Side-chain changes in a nanobody against peptidase M15A

The target is the C-terminal region of peptidase M15A: MTPHFSLAELTTTDHREFDNTPPPEVLPNLMRMALLMEQVRSLLGQPIFVTSGYRSKQVNDAVGSKDTSQHRLGCAVDFKCARLTPDQIVKRIKASDFAFDQLIREFDSWTHISVPSSQGVAPRRQTLIIDRAGARPFV

The starting nanobody, numbered sequentially along its chain, is: QVQLQESGGGLVQAGGSLRLSCAASGSNLSGSGMGWYRQAPGKQREFVAISLPGWIKEAGSVKGRFTISRDNAKNTVYLQMNSLEPEDTAVYYCNVINVVNDYWGQGTQVTVSA

Modelled complex:
């Protein structure tokens, strides 16, 4: 896809029993995510560990996510960095001018970042915390 | 908006060469990827090559035979196709992509005869 993000990385899953091959219409979305993730990697100055990207219907159901998840369309990536907490990651990306749709600190464990699933839709740059207490703005 | 003008397709004998061009016009494209996909009859569209600032990637099936290049001053991407084989026969689509937008050309036919 891009220098640091392969198709294999962006389709990674712990649910190898299911086919997670993206359909052709998803590939442009994964390229947009890879381009955003290159910006993120450059900003953070360290390697990024992708834990989830595109999810097929079966993979998405297996992780307990809604059918409306942006991962279903290849428009979202969950990731970690070895030397930064999700809180630190969100703070740094929030301070940038990057064109993300959502940026979420999830369960103090990983960071979720997305792009809009539709052409021409302005990215929201919405920052959230999601944990056992539910969803709330990241301040 | 971005408009794409593809050229350079046609009929060529196996072993021959073609050079595809795609000129993009519209908004600032300096950070965009520019590249090529192809679709043979009855097959899904497949990646051929992409040019990013300071980096290129060619599909394994065309590596060593096809070379992508870019003229940023003209917002134009080129695909030099050498050692063409009948299985390279397809419609070739120009693609311009960035974080927020994805643009496609109308396609140009490449036909490689035995």

All structures and outcomes here were predicted by computation, not measured in the laboratory.

Round 1. The starting design, serving as the baseline, received Pro53Arg in CDR2 and Ile97Val and Val99Ile in CDR3. Pro53 had no steady contact, Ile97 lay against target Pro28, Met31 and Arg32, and Val99 touched target Leu35 and Leu36 while its backbone hydrogen-bonded to Arg32. The variant ranked lower. Ile99 additionally reached Gln39 and the framework gained contacts, but Arg53 found no partner and the shorter Val97 lost Pro28, a possible cause.

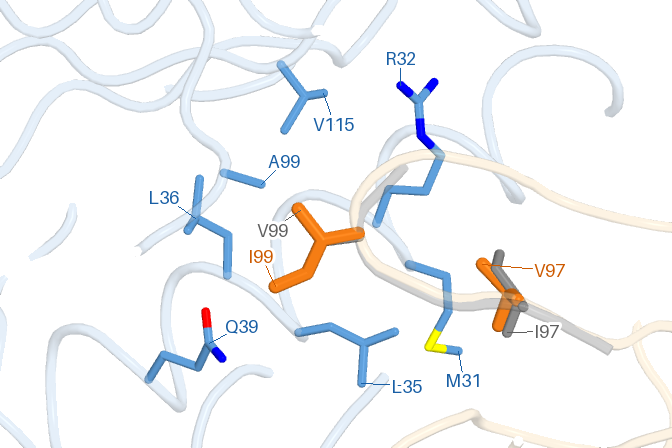
Val99Ile and Ile97Val near target Met31, Arg32, Leu35 and Leu36, with old side chains gray, new ones orange and target residues blue. Only one of the repeated predictions is pictured each time, with dashes for its possible hydrogen bonds; the text follows the consensus of the predictions, so the two can differ.

Round 2. Asn98Trp, Val100Ala and Asn101Tyr altered CDR3. Val100 had rested on target Pro123, while Asn98 grazed target Arg32 and Leu35, and Asn101 grazed Arg32, Gln119 and Gly120. The result was a large predicted loss. No reliable complex emerged, so the responsible change could not be identified.

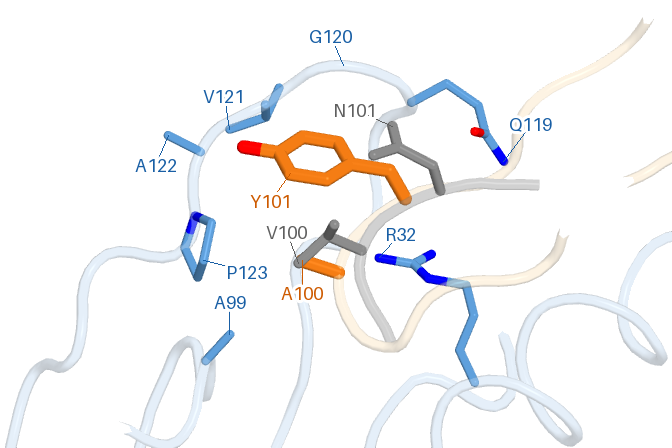
Asn101Tyr and Val100Ala near target Arg32, Gln119, Gly120 and Pro123.

Round 3. Val99Phe alone placed an aromatic ring where valine met the target's helical Leu35 and Leu36. It ranked far worse, and the binding mode became uncertain. The ring was probably too large for the space beside the helix.

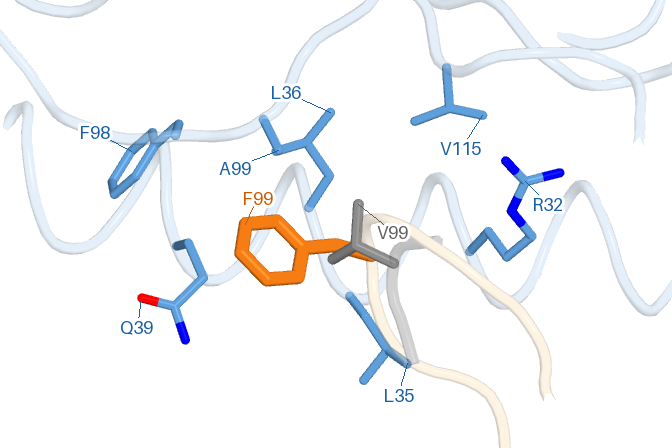
Val99Phe beside target Arg32, Leu35 and Leu36.

Round 4. Ile50Phe, Val99Ser and Asn101Tyr replaced the CDR2 residue on target Met31, the valine on the target's leucines and a peripheral asparagine. The set was predicted to be harmless but no better, and the baseline stayed. Phe50 kept Met31, and Tyr101 remained peripheral. Ser99 lost Leu35 but hydrogen-bonded to the backbone of target Ala99, so polar bonding may have offset lost packing.

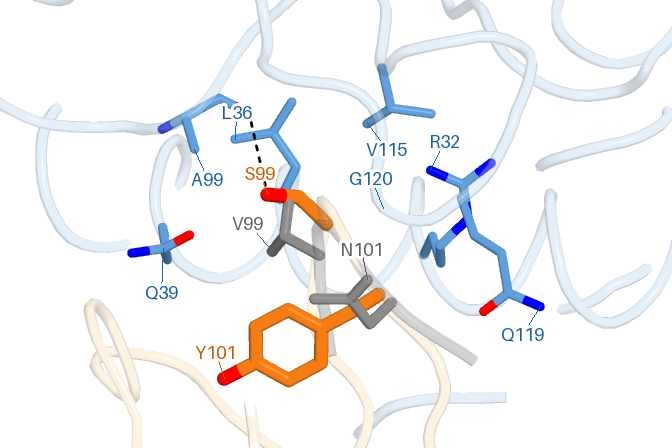
Val99Ser and Asn101Tyr near target Arg32, Leu36, Ala99 and Gln119.

Round 5. Trp55His changed the CDR2 residue covering the target's first residues, Met1, Thr2 and Pro3. This was predicted to be harmful. His55 no longer reached Met1, and binder Leu52 lost target Leu35, suggesting that the broad indole both covered the terminus and supported nearby packing.

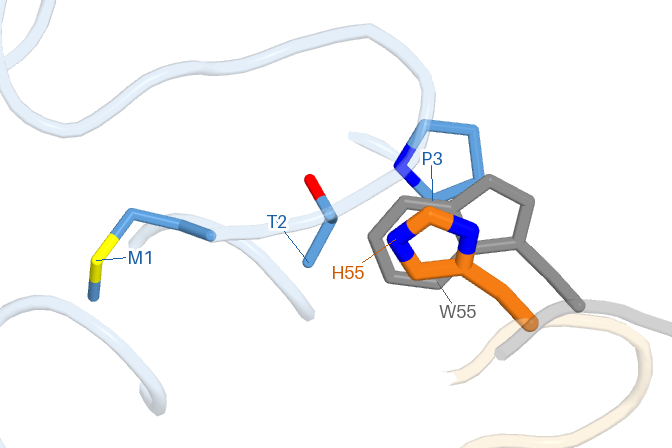
Trp55His against target Met1, Thr2 and Pro3.

Round 6. Asn98Val, Val100Ser and Asp102Gln were combined. Asn98 had made only glancing contact, Val100 touched target Pro123, and the backbone of Asp102 hydrogen-bonded to target Gln119. The design ranked worse. Val98 remained marginal, Ser100 lost Pro123, and Gln102 leaned on Pro28 and Gln119 without the hydrogen bond. Either lost interaction could have contributed.

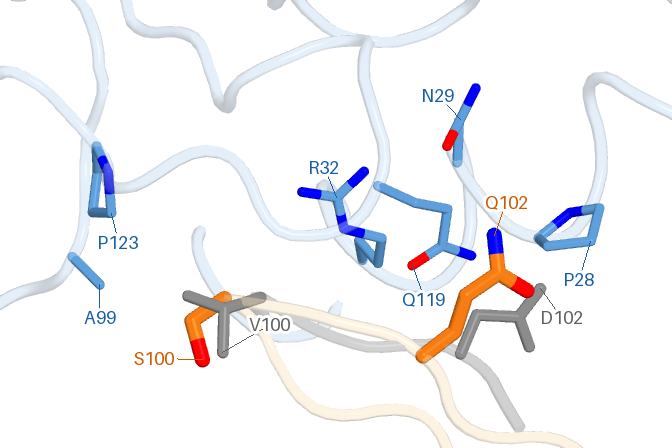
Asp102Gln and Val100Ser near target Pro28, Arg32, Gln119 and Pro123.

Round 7. Asn98Trp, Val99Thr and Asn101Leu changed the valine on target Leu35 and Leu36 and two asparagines at the edge of the interface. The combination ranked far lower and had no dependable placement. Trp98, shared with round 2, was a suspect, although it was never tested alone.

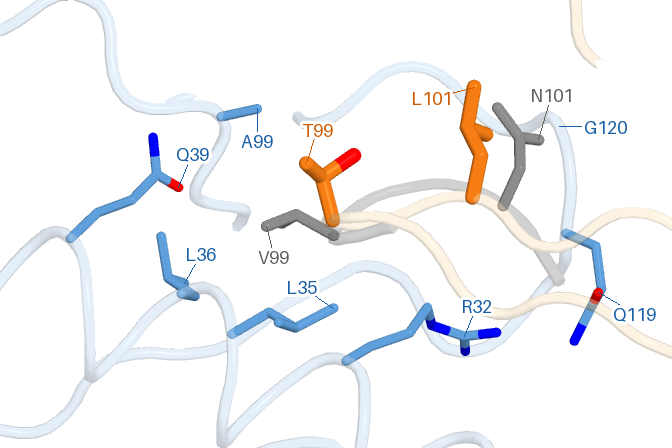
Val99Thr and Asn101Leu near target Arg32, Leu35, Leu36 and Gln119.

Round 8. Leu52Tyr, Trp55Tyr and Val100Leu spanned two loops. Leu52 had touched target Thr2 and Leu35, Trp55 the target's N-terminus, and Val100 target Pro123. A large predicted loss followed. With no trustworthy model of the complex, contacts offered no explanation.

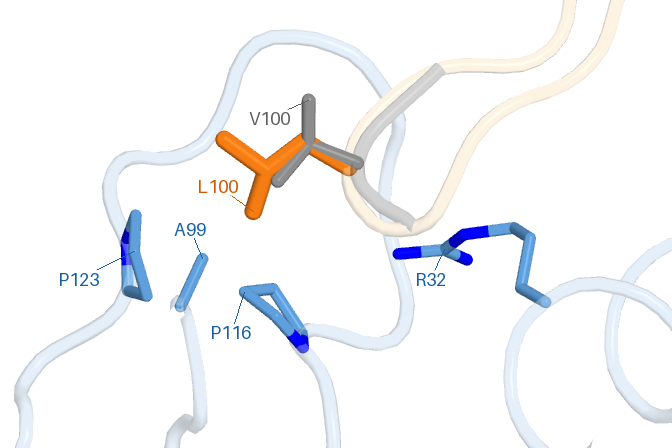
Val100Leu near target Arg32, Ala99 and Pro123.

Round 9. Asn98Thr substituted a residue that only brushed target Arg32 and Leu35. It ranked lower. Threonine brushed the same residues, leaving the loss unexplained by contacts; asparagine may have better suited the shape of CDR3.

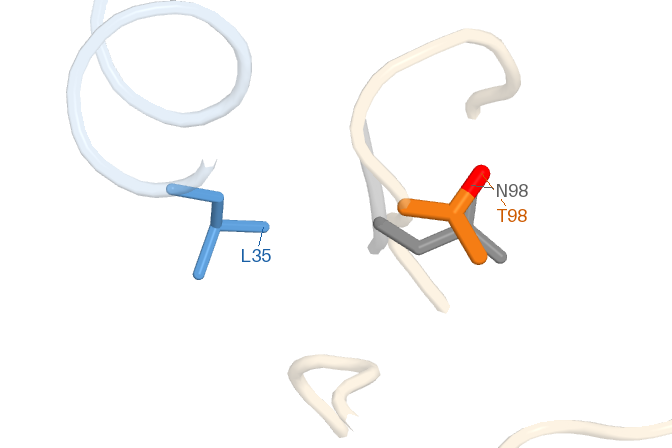
Asn98Thr near target Leu35.

Round 10. Val99Glu introduced a charge where valine lay on target Leu35 and Leu36. It was predicted to be very harmful, and no convincing complex formed. Despite the nearby target Arg32, burying a carboxylate against leucines was probably costly.

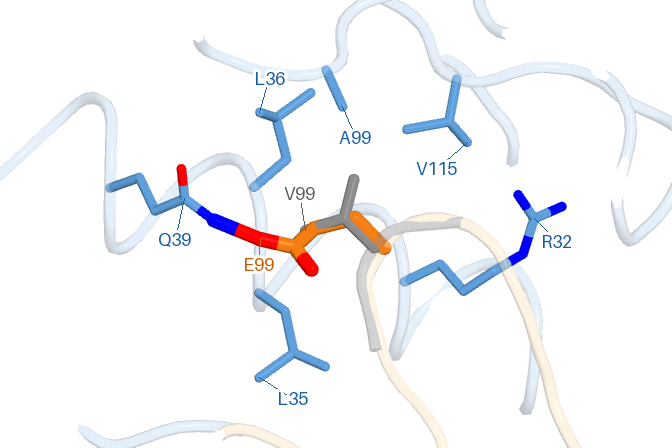
Val99Glu beside target Arg32, Leu35 and Leu36.

Round 11. Val99Met offered the same two target leucines a longer, flexible, nonpolar side chain. The variant ranked far worse and could not be placed with confidence. As with phenylalanine, hydrophobicity was apparently insufficient without a compact shape.

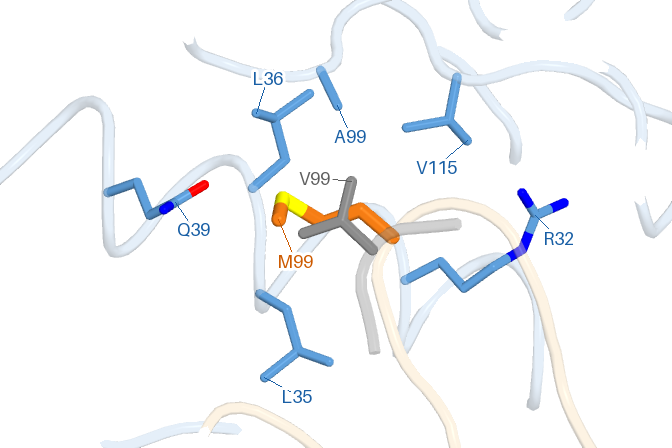
Val99Met beside target Leu35, Leu36 and Gln39.

Round 12. Trp55Phe, Val99Leu and Asn101Asp altered the ring over the target's N-terminus, the valine on its helix and the asparagine near its Gly120. Together they produced a large predicted loss. No credible binding mode remained. A smaller ring at 55 and a longer reach at 99 both echoed earlier losses, but their effects could not be separated.

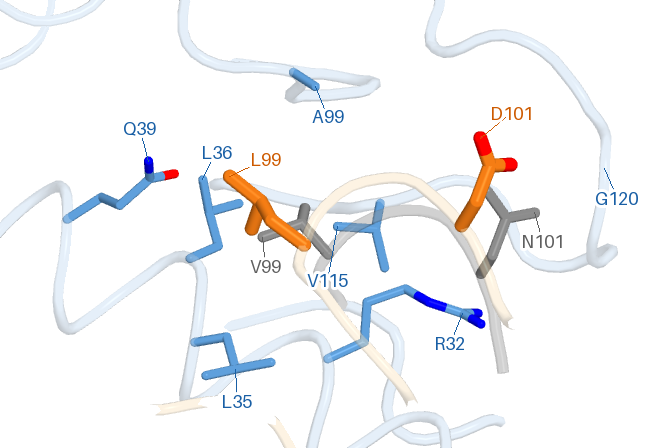
Val99Leu and Asn101Asp near target Leu35, Leu36 and Gly120.

Round 13. Asp102Trp changed a CDR3 residue whose only steady contact was its backbone hydrogen bond to target Gln119. This gave a predicted gain and became the baseline. Trp102 kept the bond and added packing on target Pro28, Arg32, Ser118 and Gln119. Its flat indole probably bridged the helix and the neighboring loop, covering surface that aspartate had left unused.

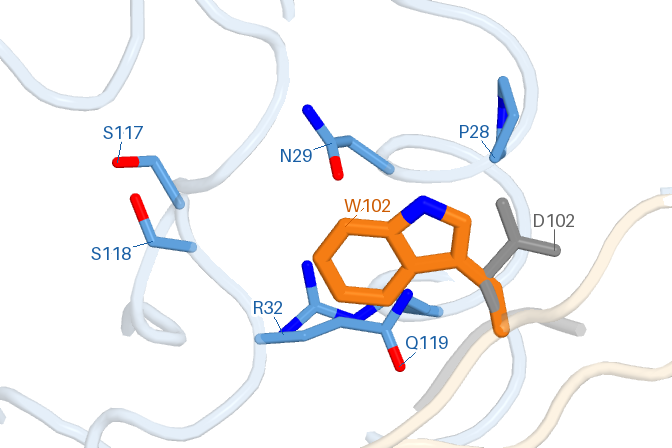
Asp102Trp among target Pro28, Arg32, Ser118 and Gln119.

Round 14. Lys57Asp in CDR2, Val99Ile and Val100Leu were added to the Trp102 baseline. Lys57 had no steady partner, Val99 sat on target Leu35 and Leu36, and Val100 now only skimmed target Arg32, Ala99 and Pro123. The design ranked higher, and all three changes were carried forward. Asp57 hydrogen-bonded to the backbone of target Met1, Ile99 preserved valine's contacts, and Leu100 settled onto Ala99 and Pro123. The new contacts plausibly helped, but no single change could be credited, and Ile99 and Leu100 had each appeared in a losing combination.

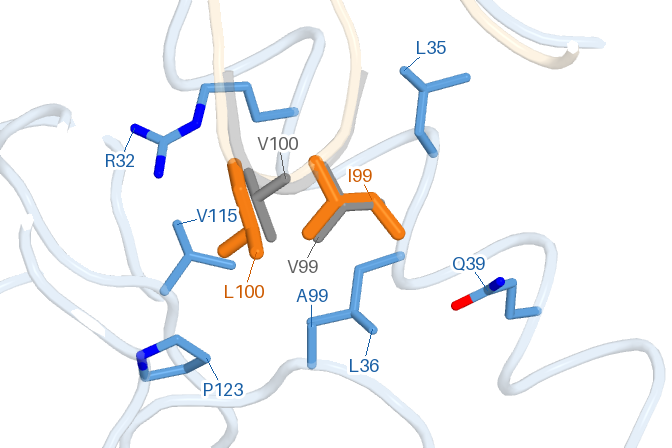
Val99Ile and Val100Leu near target Leu35, Leu36, Ala99 and Pro123.

Round 15. Gly31Tyr in CDR1 accompanied Leu52Phe and Trp55His. Gly31 had no steady contact, Leu52 touched target Thr2 and Leu35, and Trp55 touched target Thr2 and Pro3. The variant ranked worse than the baseline. Tyr31 found no partner, Phe52 added Met31, and His55 kept Thr2 and Pro3. These contacts did not explain the loss, although His55 had also been unfavorable alone.

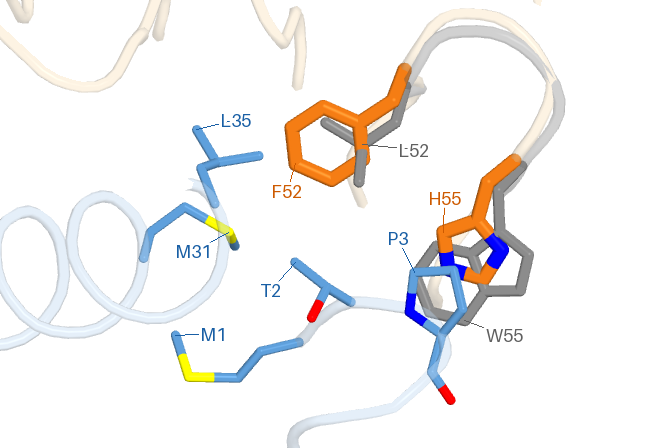
Leu52Phe and Trp55His near target Thr2, Pro3, Met31 and Leu35.

Round 16. Leu52His put a small polar ring in place of the leucine between target Thr2 and Leu35. It was predicted to be helpful and was kept. His52 retained only Leu35, and binder Gln44 lost target Pro24. However, binder Trp55 gained Leu35, and framework Phe47 gained target Met1 and Met31. The benefit therefore seemed indirect, arising from repacking of neighboring aromatic residues.

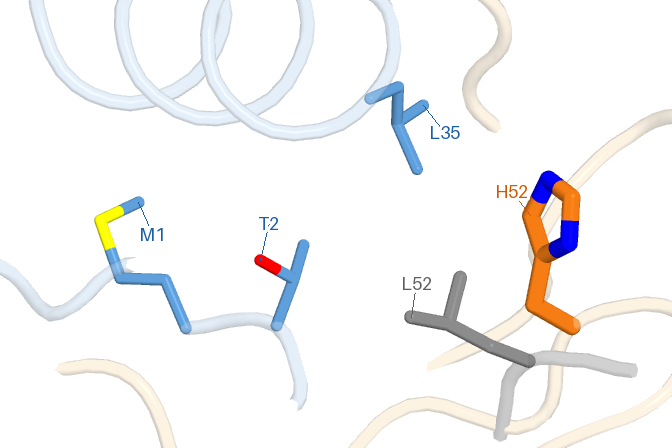
Leu52His near target Met1, Thr2 and Leu35.

The best design carried Leu52His, Lys57Asp, Val99Ile, Val100Leu and Asp102Trp. It had a confidently predicted interface and ranked far better than the start: QVQLQESGGGLVQAGGSLRLSCAASGSNLSGSGMGWYRQAPGKQREFVAISHPGWIDEAGSVKGRFTISRDNAKNTVYLQMNSLEPEDTAVYYCNVINILNWYWGQGTQVTVSA

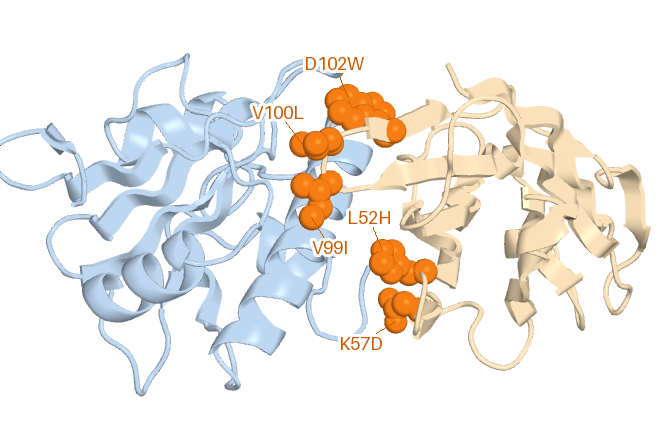
The final complex, with the target pale blue, the binder pale orange and side chains differing from the start shown as orange spheres.

The predictions favored a binder that covered the target's helical face, from Leu27 to Leu36, with mostly nonpolar side chains. Binder Ile50, Ile97 and Ile99 did this, supported by framework Tyr37, Arg45, Phe47 and Trp104. Position 99 suited valine or isoleucine, with serine tolerated in one combination and the backbone bond to target Arg32 retained in each case. On one flank, the models favored tryptophan at 102, with its backbone bond to target Gln119, and the best design had leucine at 100 against target Ala99 and Pro123. On the other, they favored histidine at 52 and tryptophan at 55, accompanied by Asp57 bonding to the backbone of target Met1 and Thr2.

The predictions argued against phenylalanine, methionine or glutamate at binder position 99, and against smaller rings at 55. They also favored keeping Asn98: every variant that replaced it ranked lower, although it scarcely met the target.